# A helical minibinder against a cis-CaaD-like tautomerase domain

The starting design was a 69-residue minibinder that rested its first and third helices on the target, a tautomerase cis-CaaD-like domain-containing protein from Actinomycetes.

Target sequence: MPLWQLFVPEDAYTEEEKLDLGDRITNIYSDNFDLPRFYTTVIFHDLKPASFLVGGEMRGKFVQVVIVHAARTAGQIAERLGVSEADVNNVFLKLAHEALDPYVPGRGYESELHVENVPHETWNIDGMEPPPPWSEVEKKWARENRSSPYTGADL

Starting binder sequence: NDIDRIFKEFRDALREAEAAHARDGEGNLVDFVRDFFEEHYPEVEDEDDRREFRRFHRLAVLIFEDRER

Co-folded model of the target and the binder:
Amino acid sequence: MPLWQLFVPEDAYTEEEKLDLGDRITNIYSDNFDLPRFYTTVIFHDLKPASFLVGGEMRGKFVQVVIVHAARTAGQIAERLGVSEADVNNVFLKLAHEALDPYVPGRGYESELHVENVPHETWNIDGMEPPPPWSEVEKKWARENRSSPYTGADL
Amino acid sequence: NDIDRIFKEFRDALREAEAAHARDGEGNLVDFVRDFFEEHYPEVEDEDDRREFRRFHRLAVLIFEDRER
């Protein structure tokens, strides 16, 4: 589960631009971290100036990005490759910046972005515990781009 | 499965390559990563596994390129 919340000035982006940026964000995880695409949620919050203050002022050209990860993904990638979690996180932040570049710094916007990590055991999809990474069930969910019931025998 | 075995082999080979690099400055770790994945790609026949292998290849290269900088 990656959850991205982008807090943006109202009228910053058209519907087509939001769809493109949402796809770029989703591609980070599906292309580089081997996650089913439907695991990624992208939500845009269009905010009026008085609802979006930076340093106590209406800033106008600022984007706030809040990201939540279930903690298993970075640690398990690091374990599989024999590298540190810091190595994985550094590359993630680089990929996140690249995805945002055309729409945030490329539009002259300032920004802030941070990642919150949550315990994997608090994560639930459609009432189910998510399958182990790279399990046959996770691969099936990736192919179908949705969850489906499974048992321990399916793993 | 076969891909899990290949990743275990990668971790073992990487540990040896890192040790040699640390002792002597010998070898380029980015080249090691590229060579390992290219040499083992033909062993991965399942389409889902091939996709997974390519994604880890890309990610591993990005990690080691970032370390050099």

Helix 1 lay against target R80, L81 and G82. Helix 3 ran from the target's charged D34, K139 and R143 across a nonpolar patch that included F33, I77, V83 and V91. All structures, and the effects of all changes, were inferred by computation rather than measured. Each round altered the best binder so far, called the parent.

## The surface around target R80 and L81

Round 1 combined F56W and A60F in helix 3. F56 had packed against target I77, R80, L81 and W134, and A60 against L81. The variant likely ranked far below the parent as a binder. It could not be placed reliably on the target, perhaps because two enlarged side chains overcrowded the space around L81.

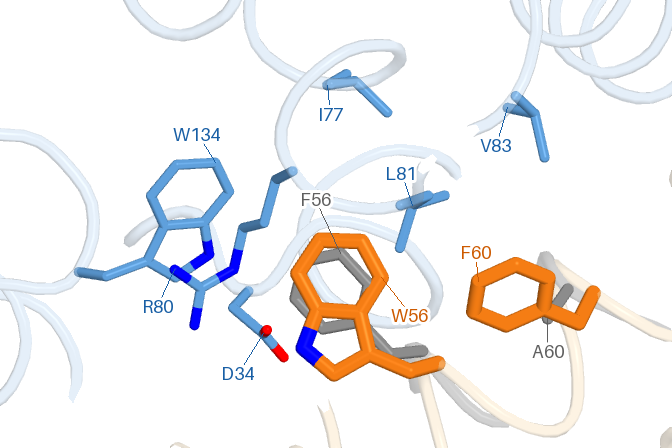
F56W and A60F near target I77, R80, L81 and W134, with old side chains gray, new ones orange and target residues blue. In every panel, a dashed line is a polar contact in that particular model; the text goes by what most predictions agree on, which may be fewer bonds.

Round 2 made R11A in helix 1. R11 had lain against target R80, L81 and G82, hydrogen-bonding to the R80 backbone. Put simply, the binder was predicted to stick less tightly. Alanine only grazed L81 and G82, and binder I63 lost its contact with target V83. A methyl group probably could not replace arginine's reach and hydrogen bond.

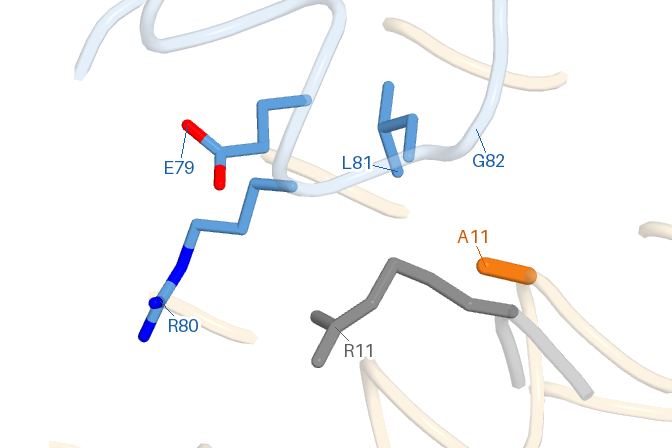
R11A beside target R80, L81 and G82.

Round 3 paired F10L in helix 1 with R55K in helix 3. F10 had touched target L81, while R55 met D31, salt-bridged D34 and hydrogen-bonded to the S30 backbone. The pair was predicted to be roughly neutral for binding, and the parent stayed. Leucine hardly reached L81, but lysine kept both polar links, which may explain the tolerance.

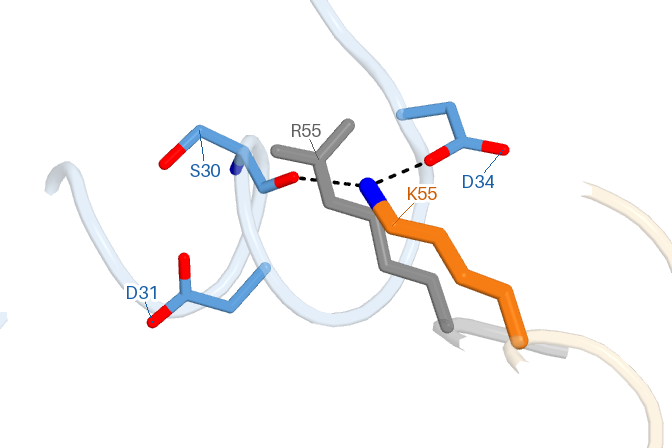
R55K beside target S30, D31 and D34.

Round 4 combined F7L in helix 1 with F56A. Both phenylalanines had pressed on target R80 and L81, and F56 also on I77 and W134. Our model estimated that the pair boosted binding, and it became the parent. L7 still met R80, A56 only brushed L81, and several other contacts disappeared. Less bulk may have let the helices sit more comfortably, though neither change could be credited alone.

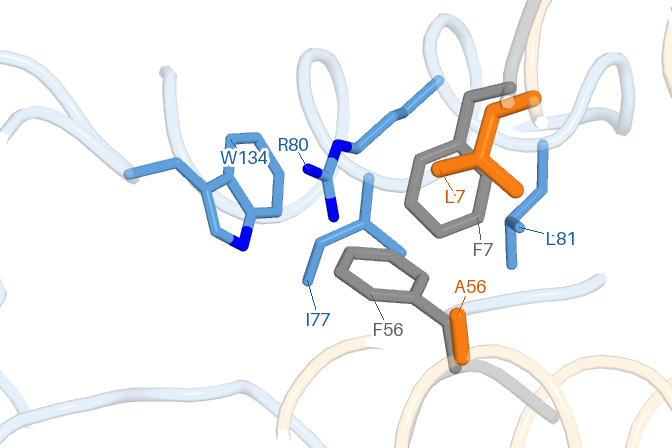
F7L and F56A near target I77, R80, L81 and W134.

Round 5 tried I3Q in helix 1, where isoleucine had only skimmed target R80. The variant likely ranked below the parent. Glutamine skimmed R80 too, while binder R11 lost its packing there and binder D49 and E52 gained contacts. These mixed shifts offered no clear explanation.

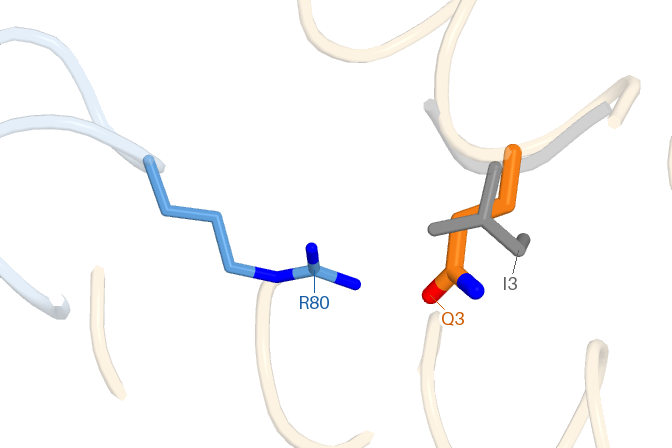
I3Q beside target R80.

Round 6 made R11Y, replacing the arginine that lay along target R80 to G82. The binder was predicted to stick far less tightly. Tyrosine packed only on G82, and a new hydrogen bond from binder R15 to that residue's backbone did not compensate. Like alanine, the ring apparently could not reproduce arginine's hold on R80.

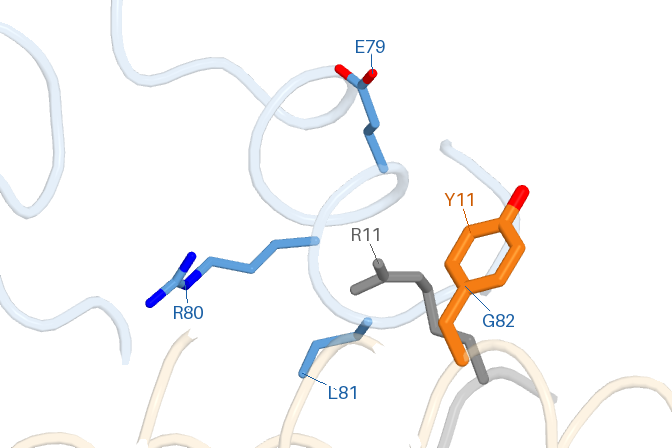
R11Y beside target R80, L81 and G82.

Round 7 combined R11Y with I3L, at two positions that had met target R80, firmly for R11 and faintly for I3. The pair was predicted to be strongly unfavorable for binding. L3 stayed peripheral and Y11 again rested only on G82. Given round 6, the tyrosine was probably enough to explain this.

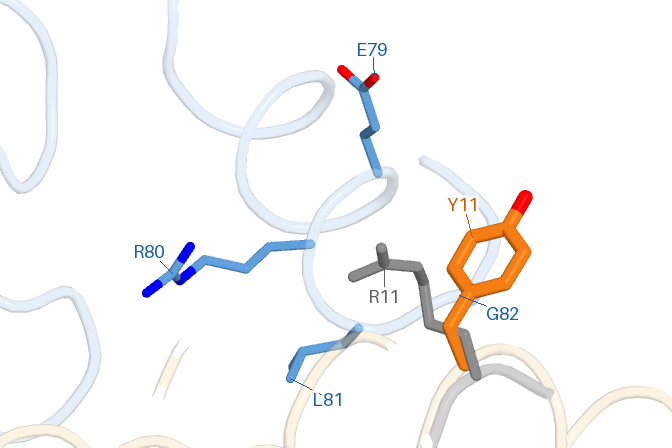
R11Y with target E79, R80, L81 and G82.

## Helix 3 beside target D34

Round 8 paired D48S and R55I in helix 3. D48 had salt-bridged target R143, while R55 salt-bridged D34 and touched D31. Our model estimated that binding hardly changed, and the parent stayed. S48 grazed target K139, and I55 packed on N32 and D34. Both bridges seemed dispensable, although a new one between binder D49 and target K139 may have compensated.

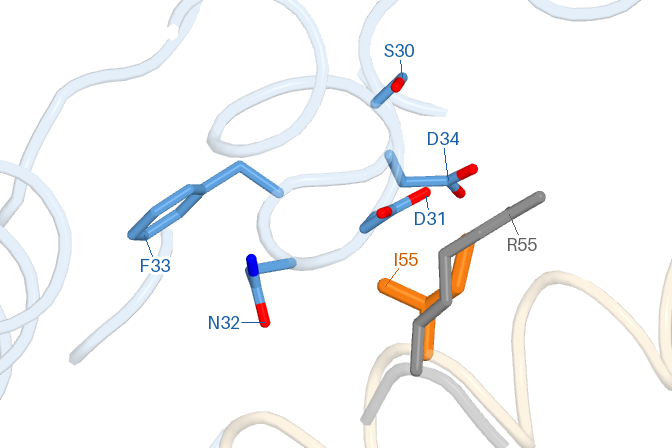
R55I beside target D31, N32 and D34.

Round 9 changed the same arginine alone, as R55A, removing its contacts with target D31 and D34. The variant likely ranked above the parent, and it took over that role. Alanine nestled against target N32, F33 and D34, and binder D48 gained packing on K139 and R143. Since lysine and isoleucine had brought no predicted gain in their pairings, a small side chain may have helped by letting the helix settle closer.

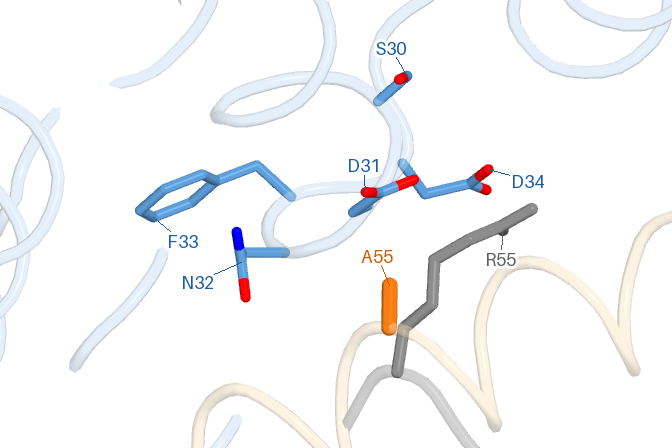
R55A beside target N32, F33 and D34.

## The rim of the interface

Round 10 combined I3V with R50K in helix 3. I3 had brushed target R80 and K139, and R50 had no lasting contact. The binder was predicted to stick about as before, so neither change was kept. Valine still brushed R80 and lysine stayed clear of the target, as suited mild changes at the margin.

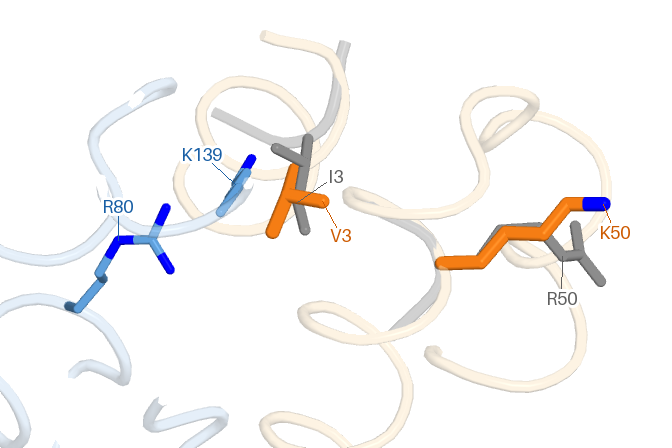
I3V and R50K, with target R80 and K139.

Round 11 made D66H late in helix 3, where aspartate had lightly touched target N90, V91 and K94. It was predicted to be neutral for binding and was set aside. Histidine made the same faint contacts, suggesting that the negative charge had contributed little.

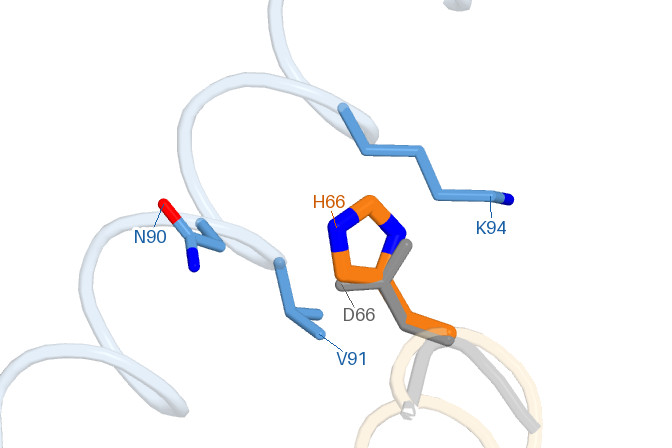
D66H near target N90, V91 and K94.

Round 12 tested I3V alone, shortening the side chain that skimmed target R80 and K139. Our model estimated essentially unchanged binding, and the parent stayed. Valine kept only the R80 contact, so the touch on K139 probably mattered little.

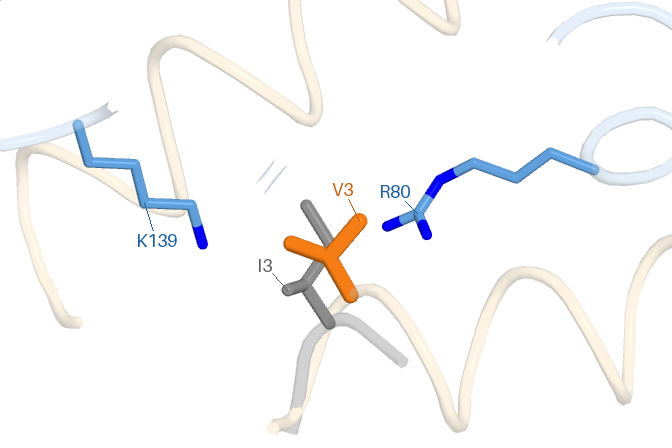
I3V near target R80 and K139.

Round 13 made N1S at the binder's N-terminus, which had grazed target E136. The variant likely ranked alongside the parent and did not replace it. Serine made no lasting contact, suggesting that this end contributed little.

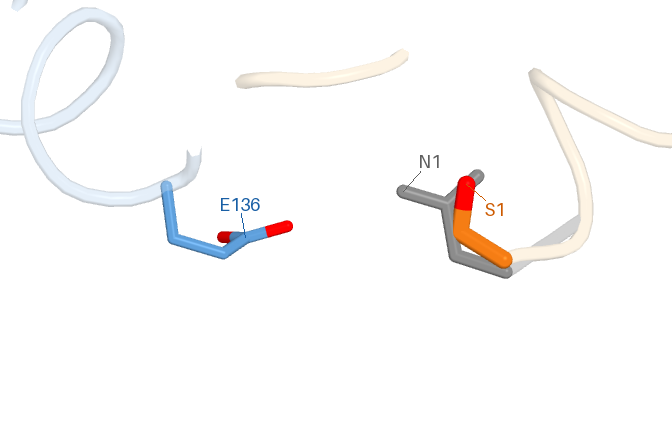
N1S near target E136.

Round 14 paired E38D in helix 2 with D66H. E38 had no persistent contact, and D66 lay at the fringe of target N90, V91 and K94. The binder was predicted to stick much as before, and the parent stayed. D38 remained out of contact and H66 marginal, so the interface probably felt little difference.

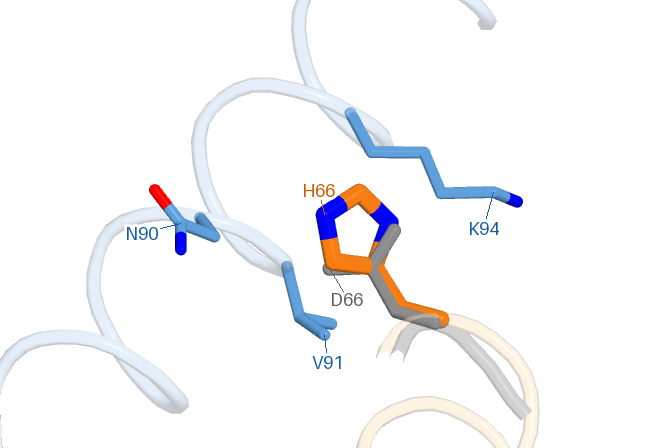
D66H beside target N90, V91 and K94.

## Charged and nonpolar contacts along helix 3

Round 15 made E52K. Glutamate had salt-bridged target R80 and K139 and packed against W134. The change was predicted to be unfavorable for binding. Lysine touched D34 and K139 but formed neither bridge, and binder R51 lost its links to D34 and the K139 backbone. Despite a new bridge from binder D46 to K139, a positive charge probably suited this spot between two basic residues poorly.

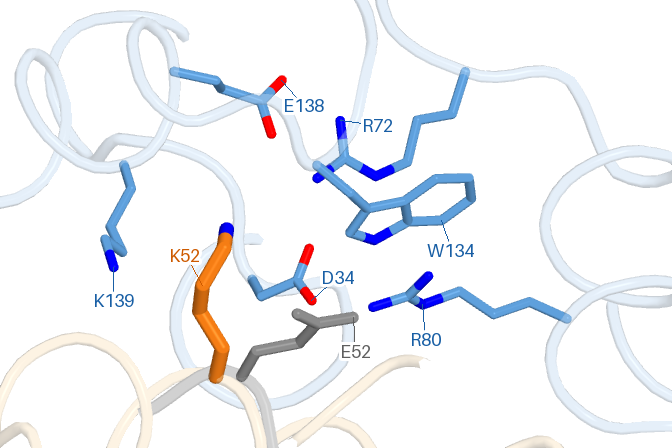
E52K among target D34, R80, W134 and K139.

Round 16 tested R50K alone, at a position with no steady hold on the target. Our model estimated that binding stayed about level, and the change was not kept. Lysine preserved the charge and likewise made no contact, which probably explained the indifference.

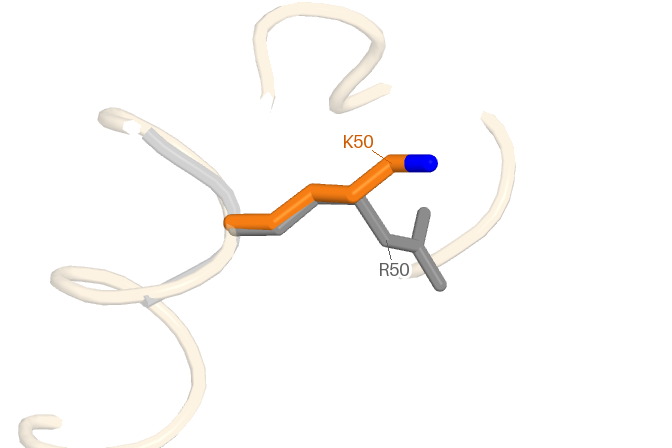
R50K, with no target residue close enough to be drawn.

Round 17 combined A55I and R67N. A55 had rested on target N32, F33 and D34, and R67, late in helix 3, had salt-bridged D87. The variant likely ranked far below the parent. I55 traded F33 for D31, N67 scarcely reached D87, and binder D48, R51 and E52 each lost a contact. Added bulk and the missing bridge may both have hurt, but their shares were not separated.

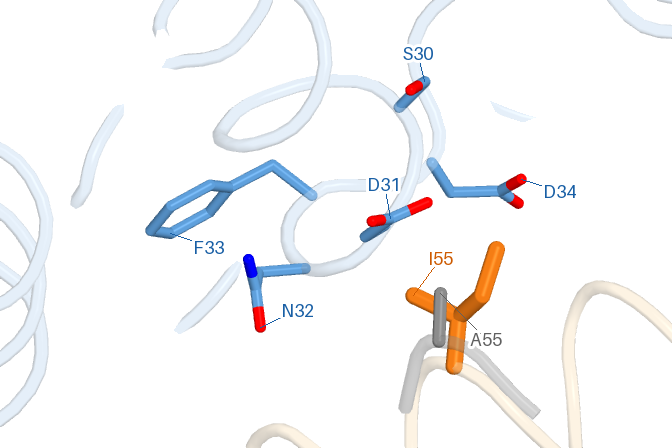
A55I beside target D31, N32, F33 and D34.

Round 18 paired L7Q with I63R in helix 3. L7 had packed on target R80, and I63 on V83, D87 and V91. The binder was predicted to stick far less tightly. No trustworthy placement emerged. Forcing a charge between two valines was a plausible cause, though the polar Q7 could also have contributed.

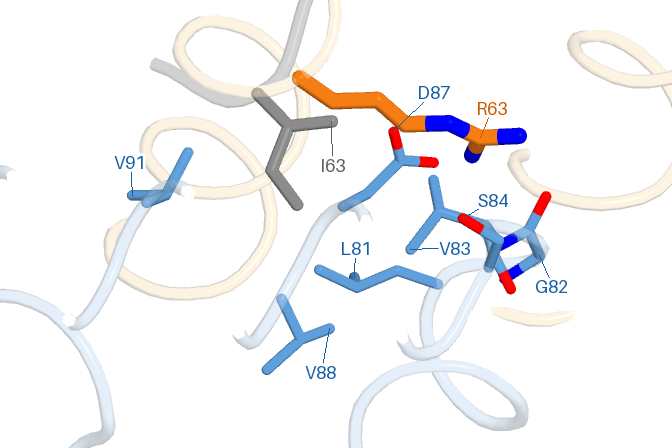
I63R laid onto the parent's pose, near target V83, D87 and V91.

## The complex and the target's preferences

The best design came from round 9 and carried F7L, R55A and F56A. It was predicted to bind far better than the start, with a confidently modelled interface.

Final binder sequence: NDIDRILKEFRDALREAEAAHARDGEGNLVDFVRDFFEEHYPEVEDEDDRREFRAAHRLAVLIFEDRER

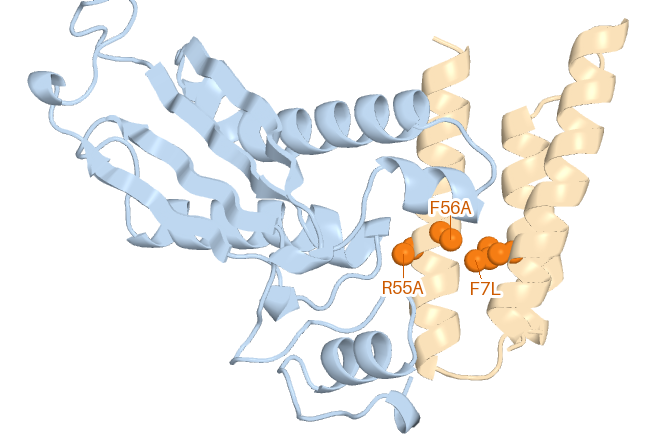
The final complex, with the target pale blue, the binder pale orange and side chains differing from the start as orange spheres.

The predictions favored arginine at binder position 11, bonding to the target R80 backbone, and glutamate at 52, bridging target R80 and K139. They favored alanine at 55 and, as a pair, leucine at 7 with alanine at 56. Binder L59, L62, I63 and F64 covered the nonpolar patch, flanked by the R67 bridge to target D87, although none of these was tested alone. Positions 1, 38, 50 and 66 tolerated the changes tried, and position 3 accepted valine but not glutamine.

The predictions argued against replacing R11 with alanine or tyrosine and against reversing the charge at 52. With less certainty, since the changes came in pairs, they also discouraged large rings at 56 and 60, bulk at 55 with a shortened residue 67, and polar side chains at 7 and 63.